# Editing a nanobody against a Paenibacillus Mov34/MPN/PAD-1 family protein

The starting design was a nanobody (VHH) that laid its CDR3 loop along a strand of the target, a Mov34/MPN/PAD-1 family protein from Paenibacillus. All structures and effects on binding were computed with a model rather than measured.

Target sequence: MRPATVQLSAPAHQQLLDHSQTAAPEECCGLLLRSHANPPLVYHTYVKLQNAATNRTHTFQLEQHQLIDLVYRYPRSKWDILFVHSHPSAPPVLSQADIQGLALSSSLFSGLLIVSLQHGNEHPTYACYEV

Starting nanobody: QVQLVESGGGSVQAGGSLRLSCAASGSSISDLPMAWFRQAPGKGREGVAVIQNGETYYDAVKGRFTISQDNAKNTLYLQMNSLKPEDTAMYYCAATNNFIIYEGPISADDFDYWGQGTQVTVSS

Here is the predicted structure of the unmutated complex.
């Protein structure tokens, strides 16, 4: 995965922030979606996912049904998909758990976005990686 | 429709300082990612700095230049200190409606609205 610059529409950005802030101190999961049909290519839609992990403060886990449904709903031939998760207390850097959690699903996503709230809700920080 | 008008350019000796201004109309700059770019003769537009939601991101000139905004005056600023002849360029103000997560150079393709530019010339 390589670091990448990405753009989010204002509504998608706000929905991502609201979700991550509401879920803290637990990690949240979501998707950012970008349709190939409408240039310029901006991630314009945020979809909440449930974090199925046993310890949600340090990990995230997706149910197989969530992934299968989203692949049918948003086929990669027409959509770019960023997997989003939050770090309530850690920097926006890939963890070993993040890498392991995505290894089996890497073909489903265009990339990964991490939002960190370690400096409080008023000062989110971000990192984005492309596959 | 956002309109941007730069001012404050001019000629200055190396080591000097200038402050560029960009007056915005048609939208509040507190709601928009805003940036400064520059274009030296014979080169492409180079990103200098971005400010969005009060957070700043700098390219090659970190430490000498400071981007800031005054929301009450709807104005973006670039404070340029310790100017060098290689800073000679046309400086442009830019804006977009989309939030940008940076992992590398500031790209002109990310911005939708542009000013006319103001010339900065630094003599040795």

Residues are numbered sequentially along each chain, not by an antibody scheme. The binder's Phe99 and Ile101 formed backbone-to-backbone hydrogen bonds with target Leu8 and Val6, as paired strands do, and both rested against target Tyr126. Binder Asn98 and Asp110 hydrogen-bonded to target Gln7, while binder Glu103 lay against the target's N-terminal loop. Each mutant was made from the best design so far, called the current lead, and compared with it.

## Mutant 1: Y102M, D109F, D110T

Binder Tyr102 rested on target Thr5, Asp109 had no stable contact, and Asp110 bonded to target Gln7. Replacing all three decreased predicted affinity, so the starting design remained the current lead.

Binder Met102 kept the Thr5 contact, Gly104 gained a backbone hydrogen bond there, and Phe109 only grazed the target. Thr110 touched target Gln7 without bonding to it, which may account for part of the loss.

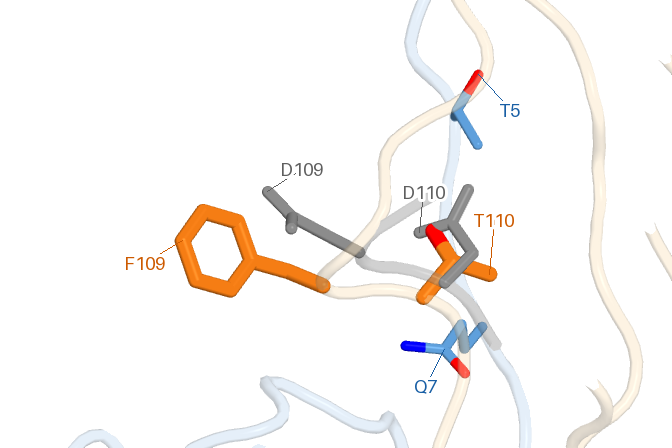
D110T and D109F near target Thr5 and Gln7, with old side chains in gray, new ones in orange and target residues in blue. Only one of the repeated predictions is pictured each time, with dashes for its possible hydrogen bonds; the text goes by what most predictions agree on, which may be fewer bonds.

## Mutant 2: E55R, F99Y, E103A

Glu55, in CDR2, had no lasting contact. Binder Phe99 lay against target His13 and Tyr126, and Glu103 against target Pro3 and Ala4, its backbone bonded to Thr5. The mutant was predicted to bind more tightly and became the current lead.

Tyr99 and Ala103 preserved those contacts, Arg55 brushed target Pro124 and Thr125, and the binder's Gly104 backbone bonded to target Thr5. Alanine may suit that nonpolar patch better than a charged side chain, but no edit was isolated.

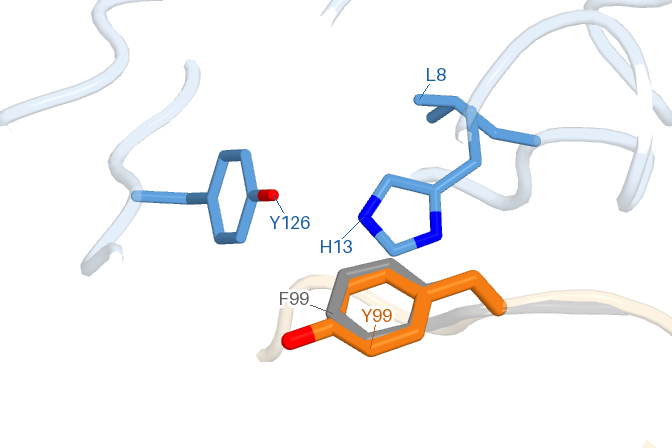
F99Y with target Leu8, His13 and Tyr126.

## Mutant 3: I100L, A103S, D109N

Binder Ile100 skimmed target Thr5 to Gln7, Ala103 sat on target Pro3 and Ala4, and Asp109 grazed target Gln7. Predicted affinity decreased sharply, and the edits were dropped.

Leu100 settled on target Gln7. Ser103 bonded to the backbones of target Ala4 and Cys128, and binder Pro105 to target Thr5, while binder Asp110 lost its Gln7 bond. The new hydroxyl may have drawn the loop into a less favorable arrangement.

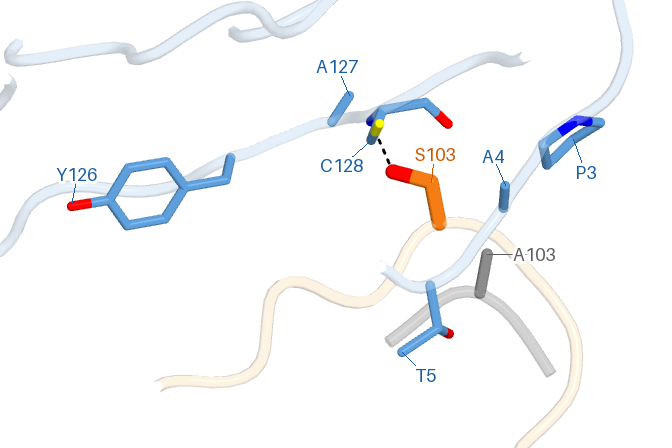
A103S with target Pro3 to Thr5 and Tyr126 to Cys128.

## Mutant 4: A103P

Binder Ala103, which touched target Pro3 and Ala4 and bonded to Thr5 through its backbone, became proline. This mutant was predicted to bind far more weakly and was discarded.

Only the Pro3 contact survived. Proline lacks an amide hydrogen and restricts backbone shape, either of which could have cost the hydrogen bond.

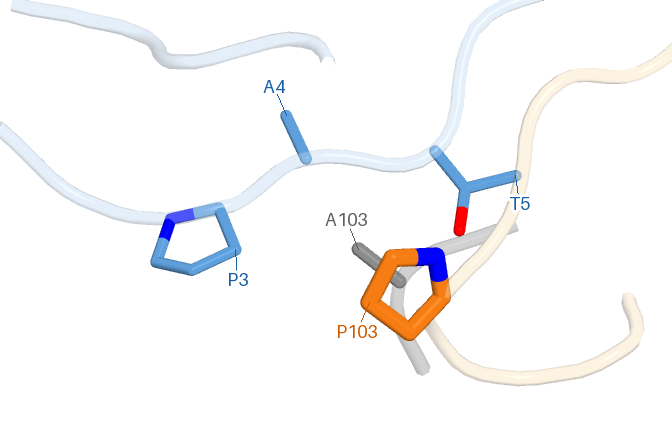
A103P with target Pro3, Ala4 and Thr5.

## Mutant 5: I29V, N53G, D109S

Ile29, in CDR1, made no stable contact, while Asn53 in CDR2 and Asp109 in CDR3 grazed target His13 and Gln7, respectively. Predicted affinity was essentially unchanged, and the current lead stayed.

Val29 and Gly53 held no contacts, Ser109 remained marginal, and binder Ile100 settled on target Gln7. These peripheral side chains probably contributed little.

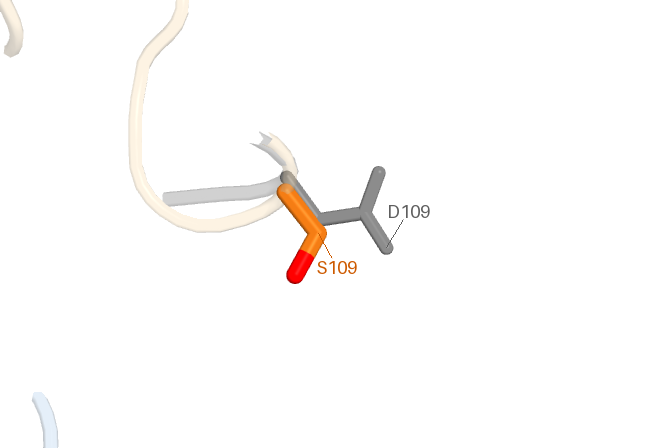
D109S, with no target residue near enough to draw.

## Mutant 6: A103V

Valine replaced binder Ala103 against target Pro3 and Ala4. A large decrease in predicted affinity followed, so alanine was retained.

Val103 kept both contacts and the backbone bond to target Thr5, so the contacts do not explain the result. A side chain that branches next to the backbone may fit awkwardly here.

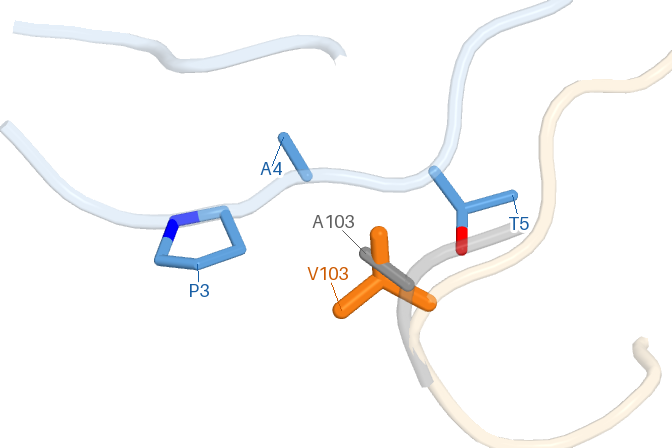
A103V with target Pro3, Ala4 and Thr5.

## Mutant 7: Y99N

Binder Tyr99 paired with the backbone of target Leu8 and leaned on target His13 and Tyr126. With asparagine there, the nanobody was predicted to bind much more weakly, and the edit was rejected.

The model could not place this mutant reliably. A short polar side chain probably cannot replace the broad surface that an aromatic ring offers the two target rings.

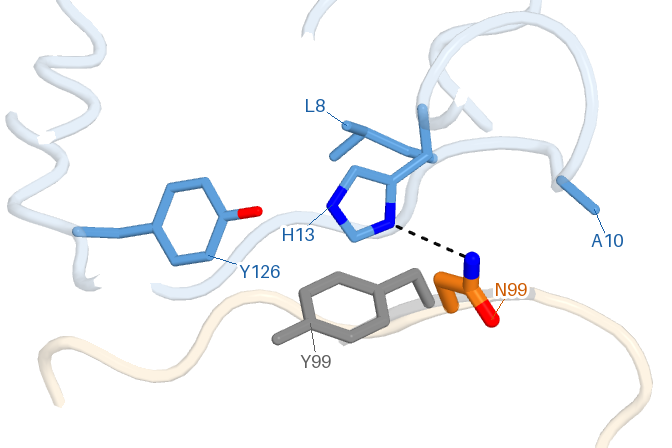
Y99N with target Leu8, Ala10, His13 and Tyr126.

## Mutant 8: Y102D, A103Y, D110I

Binder Tyr102 and Ala103 lined the target's N-terminal loop, and Asp110 bonded to target Gln7. Predicted affinity decreased steeply, leaving the current lead in place.

Asp102 scarcely reached target Thr5, and Tyr103 kept its backbone bond but lost its packing. Neither binder Ile110 nor Asn98 bonded to target Gln7. The damage may have come from both sites.

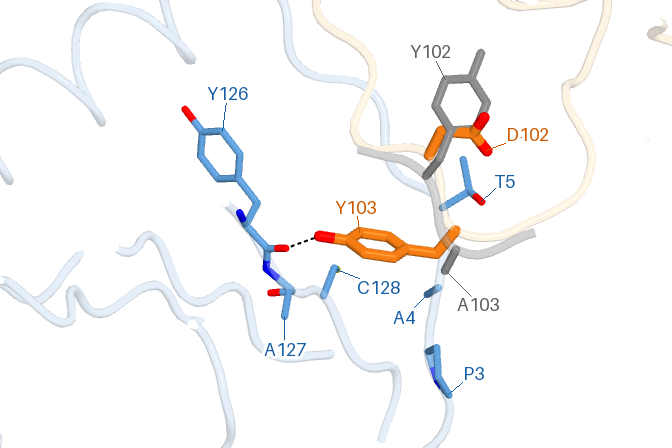
A103Y and Y102D with target Pro3 to Thr5 and Tyr126 to Cys128.

## Mutant 9: Y57R

Tyr57, a CDR2 residue without lasting target contacts, became arginine. Predicted affinity increased, making this mutant the current lead.

Arg57 made no stable contact either, but nearby binder Arg55 gained a hydrogen bond to the backbone of target Pro124. The benefit was plausibly indirect, through the position or charge of CDR2.

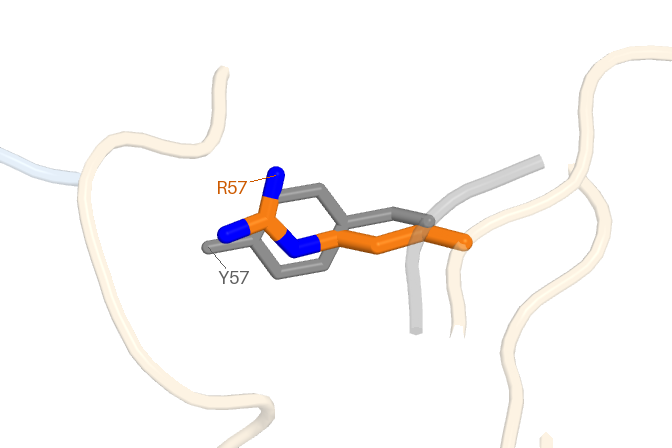
Y57R, with no target residue close enough to show.

## Mutant 10: F111Y

This edit added a hydroxyl to Phe111, a CDR3 residue with no stable target contact. The mutant was predicted to bind about as tightly as the current lead and was not kept.

Tyr111 likewise found no partner. Binder Tyr102 lost its packing against target Thr5, suggesting that this contact mattered little.

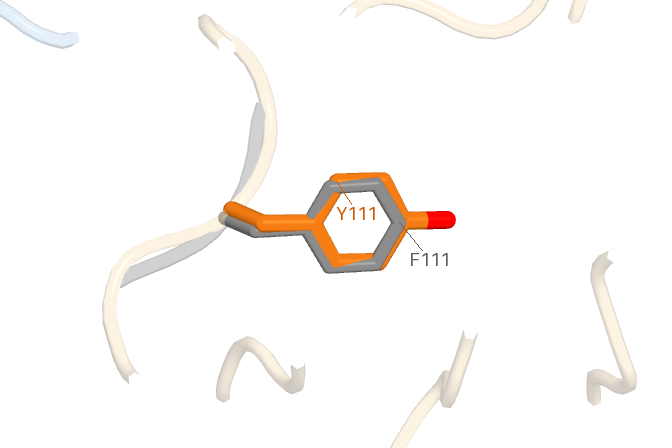
F111Y, with no target residue within drawing range.

## Mutant 11: R55L, Y102G, G104L

Binder Arg55 bonded to target Pro124, while binder Tyr102 and the Gly104 backbone both engaged target Thr5. Together, the edits decreased predicted affinity and were set aside.

Leu55 and Leu104 made no lasting contacts, Gly102 only brushed the target, and binder Ala103 lost its packing. Two missing hydrogen bonds and a looser loop were the likely costs.

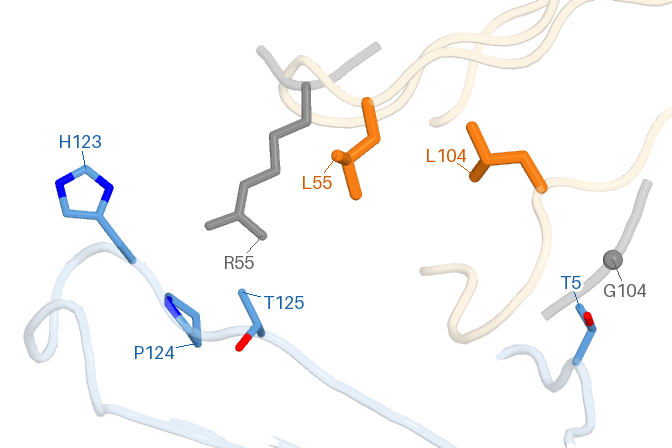
R55L and G104L with target Thr5, His123, Pro124 and Thr125.

## Mutant 12: I29V, N97G, D109S

Binder Ile29 had no stable contact, Asn97 grazed target Ala10, and Asp109 grazed target Gln7 and Leu41. Predicted affinity held about level, and the current lead stood.

Gly97 and Ser109 still touched the target lightly, Val29 remained uninvolved, and binder Tyr102 lost its packing. Apparently nothing essential had changed.

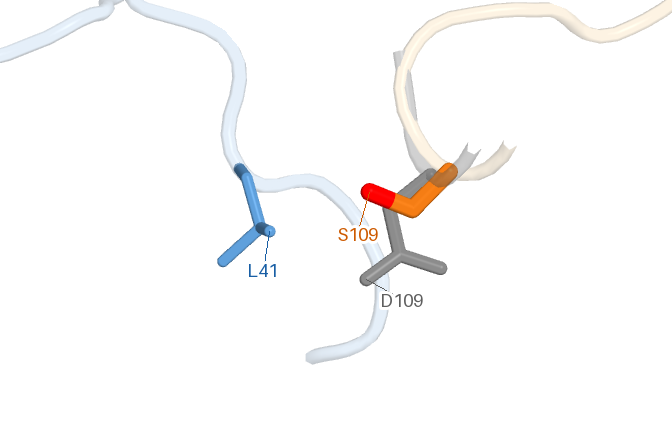
D109S with target Leu41.

## Mutant 13: N97G

Binder Asn97, in slight contact with Ala10 on a target helix, was changed alone. There was no appreciable shift in predicted affinity, and the edit was not adopted.

Gly97 kept the same faint contact, so the asparagine side chain probably added little.

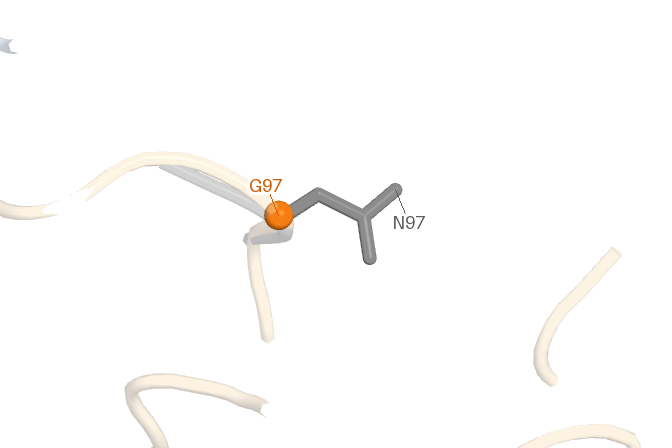
N97G, with no target residue near enough to draw.

## Mutant 14: R55K, N97G, N98D

Binder Arg55 bonded to target Pro124, Asn97 grazed target Ala10, and Asn98 bonded to target Gln7 while lying against it and Val42. The mutant was predicted to bind more weakly and was dropped.

Lys55 and Gly97 preserved their contacts, whereas Asp98 kept its packing but lost the hydrogen bond. That loss is the likeliest cause, since aspartate lacks asparagine's side-chain donor, although the edit was not tested alone.

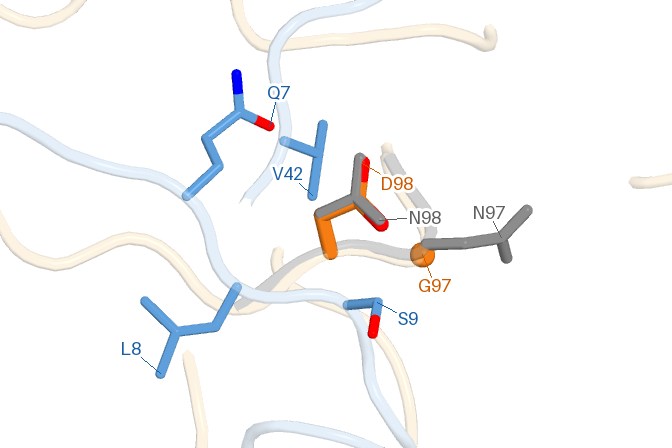
N98D and N97G with target Gln7, Leu8, Ser9 and Val42.

## Mutant 15: N98E, Y102H, A103G

Binder Asn98 engaged target Gln7 and Val42, while binder Tyr102 and Ala103 covered target Pro3 to Thr5. Predicted affinity decreased greatly, and the current lead was retained.

Glu98 made no bond to target Gln7, and binder Asp110 now bonded there through its backbone instead. His102 made only glancing contact, Gly103 traded its packing for a backbone bond to target Ala4, and binder Ile101 lost touch with target Ala127. Several losses probably added up.

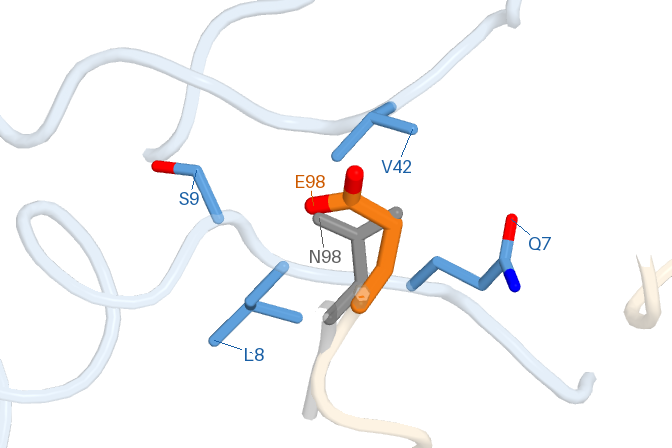
N98E with target Gln7, Leu8, Ser9 and Val42.

## Mutant 16: N98M, Y99L, I101M

Binder Asn98 bonded to target Gln7, Tyr99 met target His13 and Tyr126, and Ile101 nestled among target Val6, Leu8, Leu113, Tyr126 and Ala127. The mutant was predicted to bind far more weakly and was discarded.

No dependable arrangement of the complex emerged. All three replacements were hydrophobic, which suggests that shape and hydrogen bonding matter here too, but their effects cannot be separated.

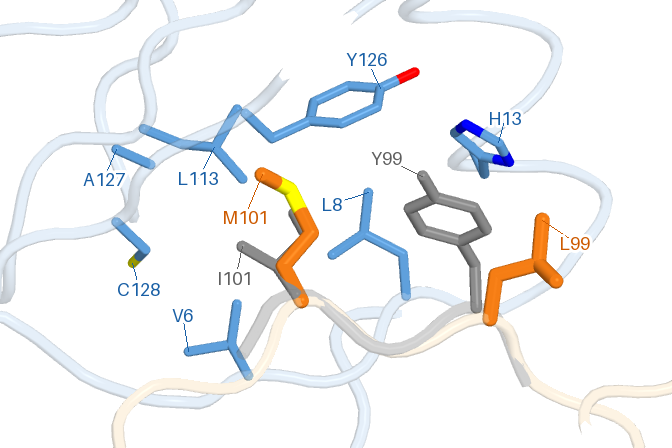
I101M and Y99L laid onto the earlier design's pose, with target Val6, Leu8, His13, Leu113 and Tyr126 to Cys128.

## Mutant 17: D109S

Serine replaced binder Asp109, which skimmed target Gln7 and Leu41. Predicted affinity stayed much the same, so the current lead was unchanged.

Ser109 still grazed target Gln7, suggesting that the negative charge was dispensable.

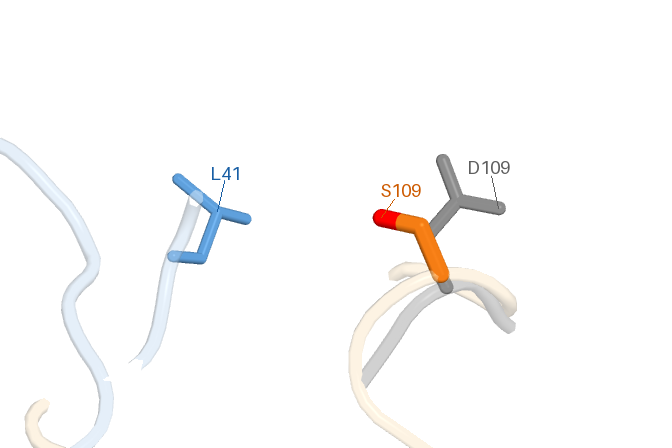
D109S beside target Leu41.

## Mutant 18: P33T, N97G, D109S

Pro33, in CDR1, had no stable contact, while binder Asn97 grazed target Ala10 and Asp109 grazed target Gln7 and Leu41. This combination was predicted to bind more tightly and became the current lead.

Thr33 made no lasting contact, Gly97 and Ser109 stayed marginal, and binder Tyr102 lost its packing, so the contacts offer no explanation. Because N97G and D109S had each been neutral, P33T may have helped indirectly, alone or in concert with them.

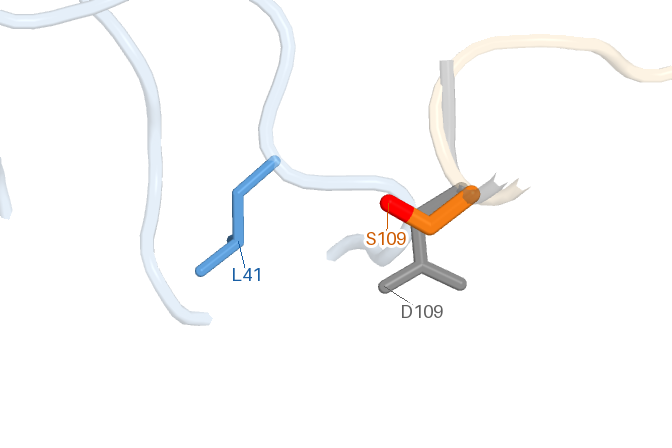
D109S with target Leu41.

## The final design

Mutant 18 was the best design overall, carrying P33T, E55R, Y57R, N97G, F99Y, E103A and D109S. It was predicted to bind far more tightly than the start, with a confidently modelled interface.

Final nanobody: QVQLVESGGGSVQAGGSLRLSCAASGSSISDLTMAWFRQAPGKGREGVAVIQNGRTRYDAVKGRFTISQDNAKNTLYLQMNSLKPEDTAMYYCAATGNYIIYAGPISASDFDYWGQGTQVTVSS

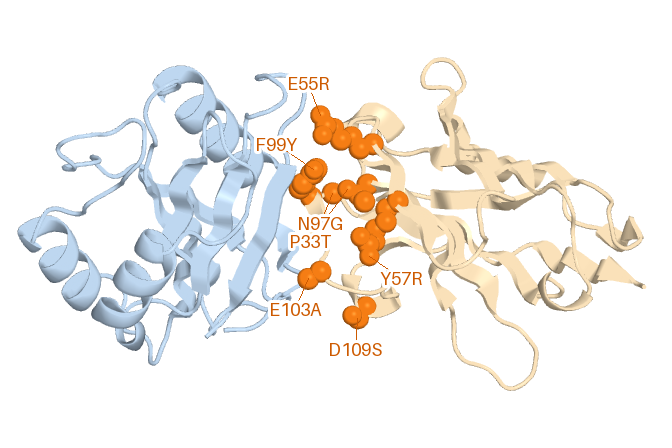
The final complex, with the target in pale blue, the binder in pale orange and side chains that differ from the start as orange spheres.

## What this target wants from a binder

The predictions favor a CDR3 whose backbone pairs with target Val6 and Leu8. It should offer an aromatic ring at binder position 99 for target His13 and Tyr126, and keep Ile101 in the hydrophobic patch around target Leu113. Binder Asn98 and Asp110 supply hydrogen bonds to target Gln7, while Ala103 and Gly104 hold target Thr5 through their backbones.

Arginines at binder positions 55 and 57 were also favored, although Arg55 ended up against target His123 without its Pro124 bond, and Arg57 had no stable contact. Binder positions 97 and 109 tolerated smaller residues.

The predictions argue against removing the ring at 99 or placing proline or valine at 103. Combinations that put serine, tyrosine or glycine at 103, or broke a side-chain hydrogen bond to target Gln7, also decreased predicted affinity.